The starting design is a 124-residue nanobody set against an archaeal IrrE N-terminal-like domain-containing protein. Every structure and binding outcome here comes from computation rather than measurement.

Target: MKRRLTIINRSKFKTKDIEEIILGLLAGQEAPSFYLICEDVFSCKGIALTNLDKPTIIIFIQDLGQFAKTFVHELTHIQQQAKGYQNEDEAKQKEREIVID

Starting design: QVQLVESGGGLVQAGDSLTLSCAASGRTSSIKATGWFRQHPGKEREFVASITVRHRIKYYADSVKGRFTISRDDVKNMVYLQMNSLKPEDTAVYYCAAATEYDFGFGPEAFNYWGQGTQVTVSS

The two are predicted to dock like this:
Amino acid sequence: MKRRLTIINRSKFKTKDIEEIILGLLAGQEAPSFYLICEDVFSCKGIALTNLDKPTIIIFIQDLGQFAKTFVHELTHIQQQAKGYQNEDEAKQKEREIVID
Amino acid sequence: QVQLVESGGGLVQAGDSLTLSCAASGRTSSIKATGWFRQHPGKEREFVASITVRHRIKYYADSVKGRFTISRDDVKNMVYLQMNSLKPEDTAVYYCAAATEYDFGFGPEAFNYWGQGTQVTVSS
Repeated sequence: MKRRLTIINRSKFKTKDIEEIILGLLAGQEAPSFYLICEDVFSCKGIALTNLDKPTIIIFIQDLGQFAKTFVHELTHIQQQAKGYQNEDEAKQKEREIVID
Repeated sequence: QVQLVESGGGLVQAGDSLTLSCAASGRTSSIKATGWFRQHPGKEREFVASITVRHRIKYYADSVKGRFTISRDDVKNMVYLQMNSLKPEDTAVYYCAAATEYDFGFGPEAFNYWGQGTQVTVSS
């Protein structure tokens, strides 16, 4: 079964735009299955909830470029948790691998 | 429905540059993202770079960041991989791939159309 990500989009952004961005980013990834919840802007950019039966990323979308960077940041934490460690500098470095023109 | 044809592979020396091209034909309007993968002898295909069509978000494997650049020409339906500062470990068959569905597989499972591959060999 290919589908390893469930998206719940409660933001004002079009789901197909979110899906297209994720599609390009998952090409280089290996991760456990997870939920993605997209919300309108709040006080922070995103949260990875890794202490759940199924990991969950929540992203508060300001714009689609920020969404892409925040997604890779939080996905890195899910990947780290699967390996038993946590490293914020690594997550920040992964953000820099995304190029937005 | 979508056909992909790679070109531009060959034999080069370490430190050289090479540009790979991927021509898309058929129902190209259905393409959501395009990527490059490579397969080293005896290994599984590994991700190199990707670019999304609508938002042009580019993503690179750590091993090629700063040396390789992916780009897209929407008019010609071409995707390019500019490979600079080539190393012997870049030797592989390079595949162009396209995703036309939001299937959310990881790695190569995200892509449902593939080219035939083009060999890149980097000698020291």

Residues are numbered sequentially along each chain, not by an antibody scheme. The nanobody wraps around the target helix running from K16 to G28. CDR2 meets the helix's acidic D17 and E20 and pairs with the target's backbone at V99. CDR3 lays aromatic side chains against the helix and neighboring strands and loops, while CDR1 touches target L23. This design is the first baseline.

## Design 1: Y102->S + F106->G

In CDR3, Y102 rests on target E19, E20 and L23, while F106 sits among target R4, L26, Q29, E30, A31 and F34. Would this variant bind more weakly than the baseline, or more strongly?

Result: Weaker, the prediction says. No reliable pose emerges. Removing two aromatic rings probably costs too much packing, though their shares cannot be separated here.

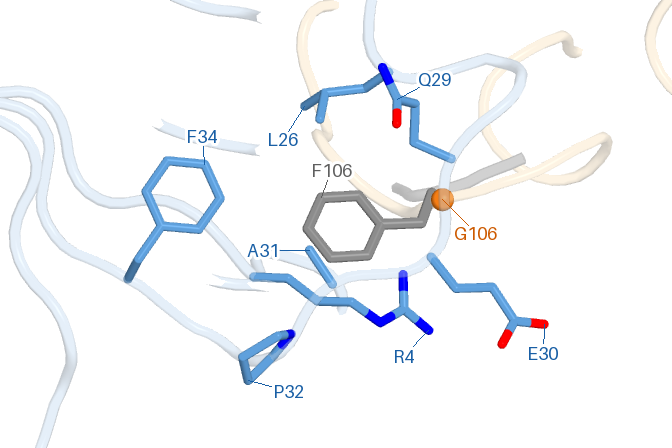
F106->G beside target R4, L26 and F34, with the old side chain in gray, the new in orange and target residues in blue. The close-ups each come from a single predicted structure, whose polar contacts are dashed; the description keeps to bonds found in a majority of the models.

## Design 2: A33->L + A99->P

Both alanines, in CDR1 and CDR3 respectively, touch target L23. Can replacing them be regarded as beneficial?

Result: No, it is predicted to be detrimental. The complex cannot be modelled confidently. Leucine may crowd the helix, or proline may distort the base of CDR3.

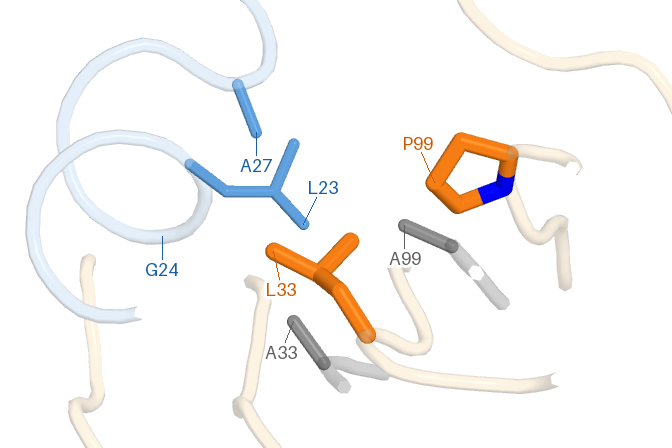
A33->L + A99->P near target L23, G24 and A27.

## Design 3: T52->N + F106->H

T52 in CDR2 touches target E20, and F106 occupies the patch around target L26 and F34. Should this be considered a gain-of-binding variant?

Result: No, it loses predicted binding. N52 hydrogen-bonds to the backbone of target E20, but binder V53 and R54 lose their backbone bonds to that residue. H106 only grazes target R4, suggesting that a smaller, polar ring is a poor substitute for phenylalanine.

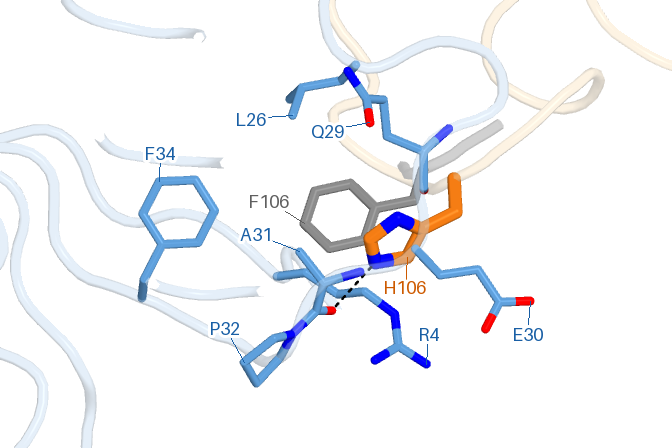
F106->H with target R4, L26, Q29 and F34.

## Design 4: H55->Y + A99->V

H55 in CDR2 lies against target D17, I21 and L64 and hydrogen-bonds to E20. Binder A99 touches target L23. Does this variant show enhanced affinity?

Result: No, computed affinity is diminished. With no dependable pose, the cause is uncertain. Tyrosine's hydroxyl or valine's branched side chain may not fit.

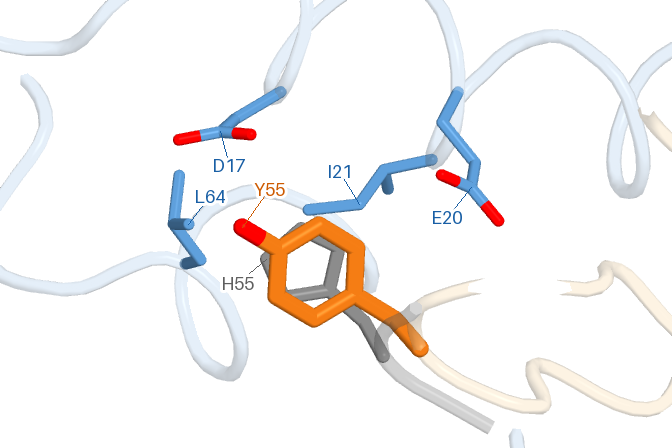
H55->Y with target D17, E20, I21 and L64.

## Design 5: H55->F + A99->G

The same residues change: H55, beside target D17, E20, I21 and L64, and A99, beside target L23. Is binding worse or better?

Result: Far better, by prediction, and both edits enter the baseline. F55 gives up histidine's hydrogen bond but packs against all four neighbors, while G99 hardly reaches target L23. Binder F37 and F104 pick up target A27 and R3, respectively, and binder Y60 gains a backbone bond to target E97. A nonpolar ring plausibly suits I21 and L64, and glycine may let the nanobody settle closer. Either could drive the gain.

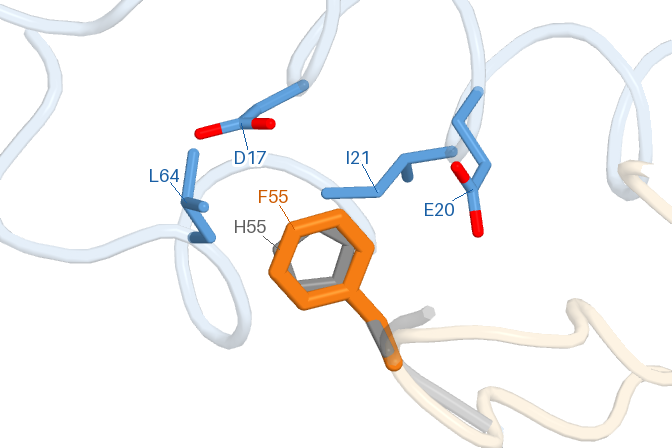
H55->F with target D17, E20, I21 and L64.

## Design 6: G99->H + F104->L

G99 skims target L23, while F104 in CDR3 nestles among target R3, L5, I7, E19, I22 and L26. Would this pair weaken or strengthen binding?

Result: Weaken it greatly, the model suggests. H99 presses on target L23, and binder F37 loses target A27. L104 keeps target L5, I7 and I22 and adds L23, but lets go of R3, E19 and L26. Histidine may wedge the partners apart, and leucine may underfill the pocket.

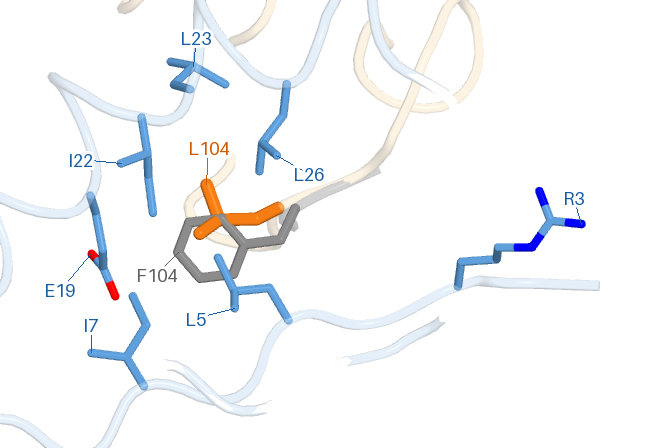
F104->L among target L5, I7, I22 and L26.

## Design 7: V53->K + Y102->S

V53 in CDR2 brushes target E20, and Y102 covers target E19, E20 and L23. Can these edits be regarded as beneficial?

Result: No, they are predicted to be inconsequential, and the baseline stays. K53 forms no salt bridge, and S102 retains only target E19. The tyrosine seems dispensable, which casts suspicion on F106->G in Design 1.

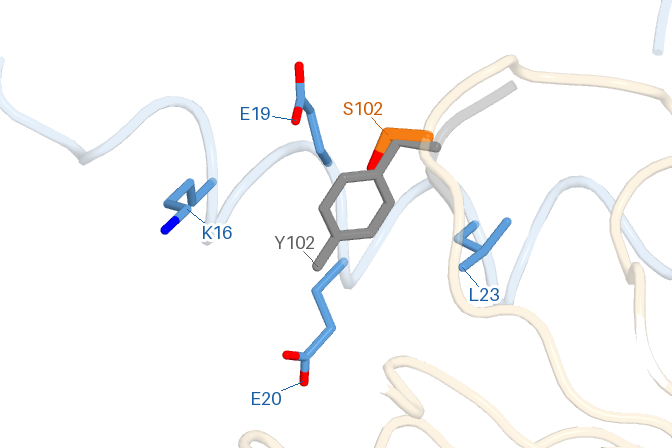
Y102->S near target E19, E20 and L23.

## Design 8: E101->D + Y102->V

Binder E101 makes marginal contact with target L23, next to Y102 on target E19, E20 and L23. Is this a gain-of-binding variant?

Result: No, modelled binding is neutral, so neither edit is kept. Binder D101 remains peripheral, and V102 touches only target E19. Again, a smaller side chain appears adequate at 102.

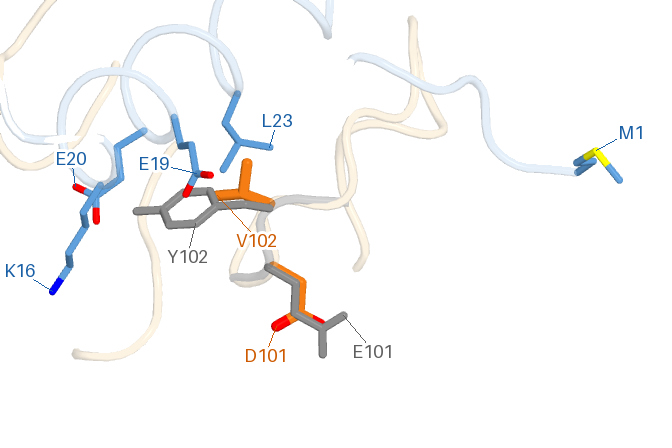
E101->D + Y102->V near target M1, E19, E20 and L23.

## Design 9: I57->A + Y102->K

I57 in CDR2 packs against target I21 and A68, and Y102 against target E19, E20 and L23. Is affinity enhanced over the baseline?

Result: No, it is sharply diminished in the prediction. A57 loses both partners, and binder Y60 loses its backbone bond to target E97. K102 finds no stable contact despite the nearby glutamates. Since 102 tolerates other replacements, the lost isoleucine is the likelier cause, though lysine may contribute.

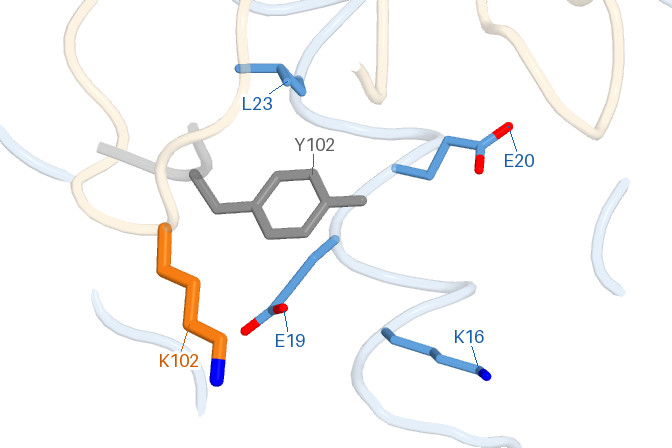
Y102->K near target K16, E19, E20 and L23.

## Design 10: S50->A + F111->L

S50 in CDR2 hydrogen-bonds to the backbone of target G24, and F111 in CDR3 covers target L23 and A27. Does binding get worse or better?

Result: Much worse, as computed. Alanine has no hydroxyl to make that bond, and L111 reaches only target A27. Both changes plausibly loosen the hold on the helix.

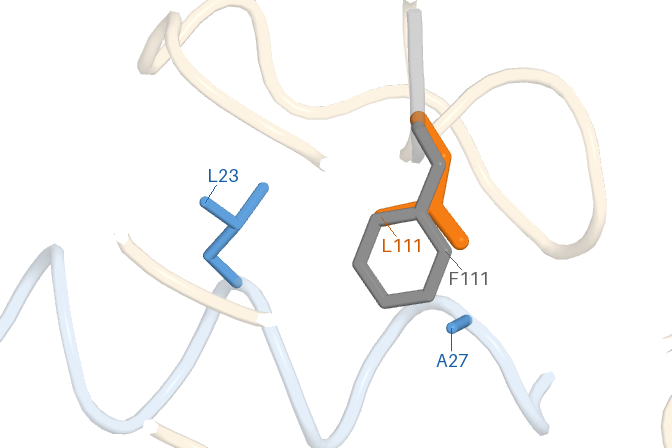
F111->L beside target L23 and A27.

## Design 11: Y59->R + F104->R

Y59 in CDR2 contacts target L25, G28, E97 and I98 and hydrogen-bonds to Q29. F104 fills the pocket around target L5, I7 and I22. Would two arginines bind more weakly or more strongly?

Result: More weakly, the model expects. R59 stays engaged, bonding to the backbone of target L25 and A27. R104 makes no lasting contact, probably because a charged group suits this greasy pocket poorly.

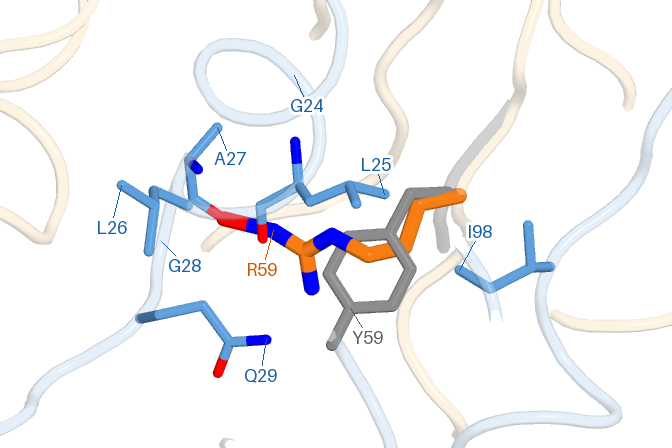
Y59->R with target L25, A27, Q29 and I98.

## Design 12: R56->S + G99->D

R56 in CDR2 lightly touches target V99, and binder G99 lightly touches target L23. Can this pair be regarded as beneficial?

Result: No, it is predicted to be highly detrimental. The nanobody has no trustworthy placement. Aspartate adds bulk and charge beside a leucine, a plausible problem, although the serine's effect is unknown.

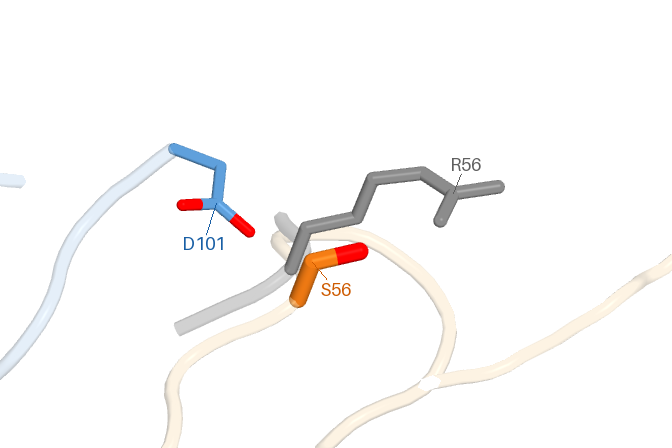
R56->S near target D101.

## Design 13: S29->F + R56->K

S29 in CDR1 has no consistent target contact, and R56 just reaches target V99. Should this count as a gain-of-binding variant?

Result: Yes, it gains predicted binding, and both edits join the baseline. F29 stays off the target, and K56 still only grazes it. Binder F55 adds a backbone bond to target E20, while F104 loses target R3. These contacts do not clearly explain the gain.

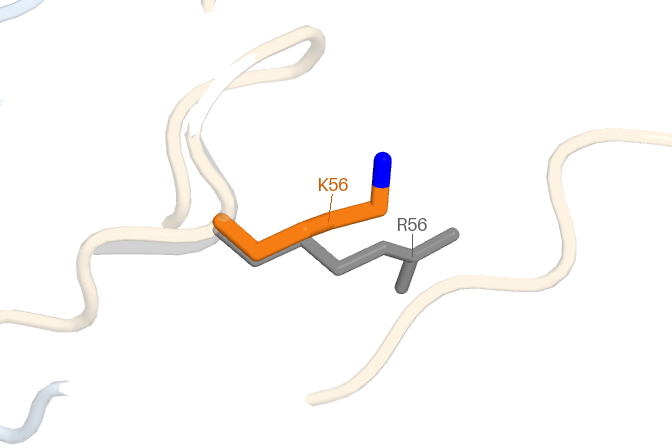
R56->K, with no target residue close enough to draw.

## Design 14: S50->A + I57->L

S50 bonds to the backbone of target G24, and I57 rests on target I21 and A68. Does this variant show enhanced affinity?

Result: No, expected affinity is greatly diminished, and no convincing pose remains. This second setback with S50->A suggests the hydroxyl matters, but leucine's different branching could also hurt.

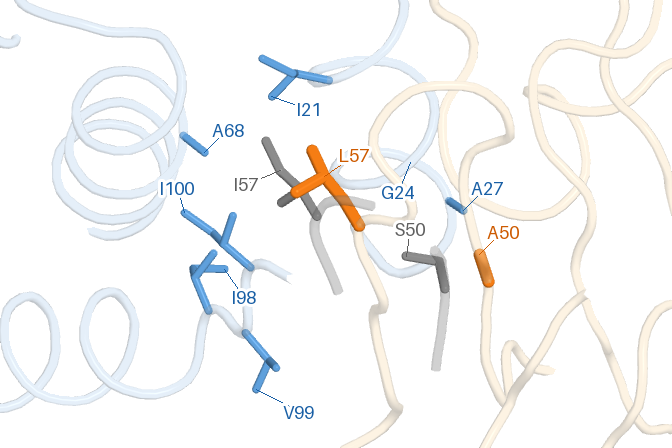
S50->A + I57->L with target I21, G24, A27 and A68.

## Design 15: K58->T + F104->G

K58 in CDR2 packs and pairs backbones with target V99 and forms a salt bridge with target D101. F104 contacts target L5, I7, E19, I22 and L26. Is binding worse or better?

Result: Worse, according to the model. T58 keeps only the backbone bond. G104 gains a backbone bond to target L5 but vacates the pocket. The lost packing and salt bridge probably outweigh that addition.

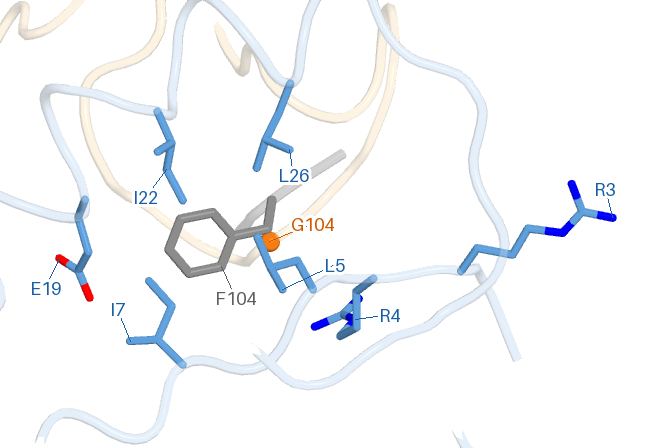
F104->G with target L5, I7, I22 and L26.

## Design 16: G99->K + G105->A

These CDR3 glycines make only faint contact, G99 with target L23 and G105 with target K2 and L26. Would replacing them weaken or strengthen binding?

Result: Weaken it substantially, in the prediction. No pose is well supported. Lysine may be too large for position 99, and alanine may restrict a turn that relies on glycine's flexibility.

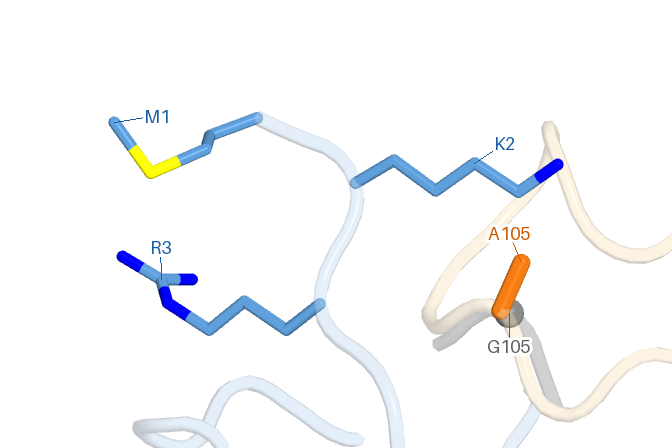
G105->A near target M1, K2 and R3.

## What this target wants

The best overall is Design 13, carrying S29->F + H55->F + R56->K + A99->G. It has a confidently modelled interface and is predicted to bind far better than the start.

Final design: QVQLVESGGGLVQAGDSLTLSCAASGRTFSIKATGWFRQHPGKEREFVASITVRFKIKYYADSVKGRFTISRDDVKNMVYLQMNSLKPEDTAVYYCAAGTEYDFGFGPEAFNYWGQGTQVTVSS

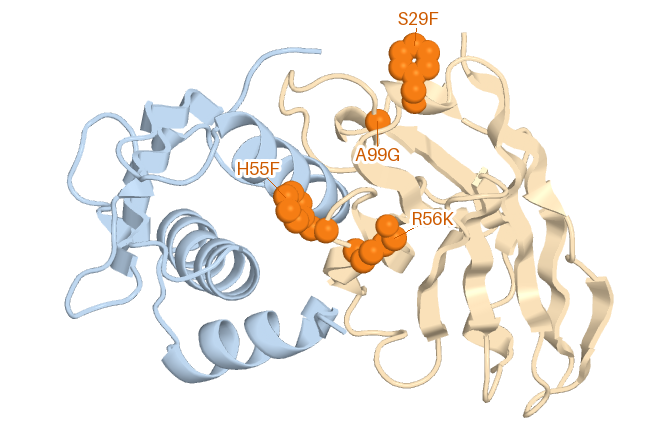
The final complex, with the target in pale blue, the binder in pale orange and side chains that differ from the start as orange spheres.

Because every edit came paired, preferences at single positions are inferences. The predictions favor nonpolar packing around the target helix: binder F55 by target I21 and L64, I57 by I21 and A68, F104 by L5, I7 and I22, F106 by L26 and F34, and F111 by L23 and A27.

They also favor keeping the polar anchors: binder S50's hydroxyl on target G24, R54's salt bridges with target D17 and E20, Y59's bond to target Q29, and K58's salt bridge with target D101. Backbone bonds from binder K58, Y60 and G107 complete the interface.

Binder position 99 appears to want glycine, since every design that enlarged it fared worse. Position 102 is more forgiving, accepting serine or valine. The predictions argue against adding bulk or charge at 99, trimming S50 or I57, and replacing F104 or F106 with smaller or more polar residues.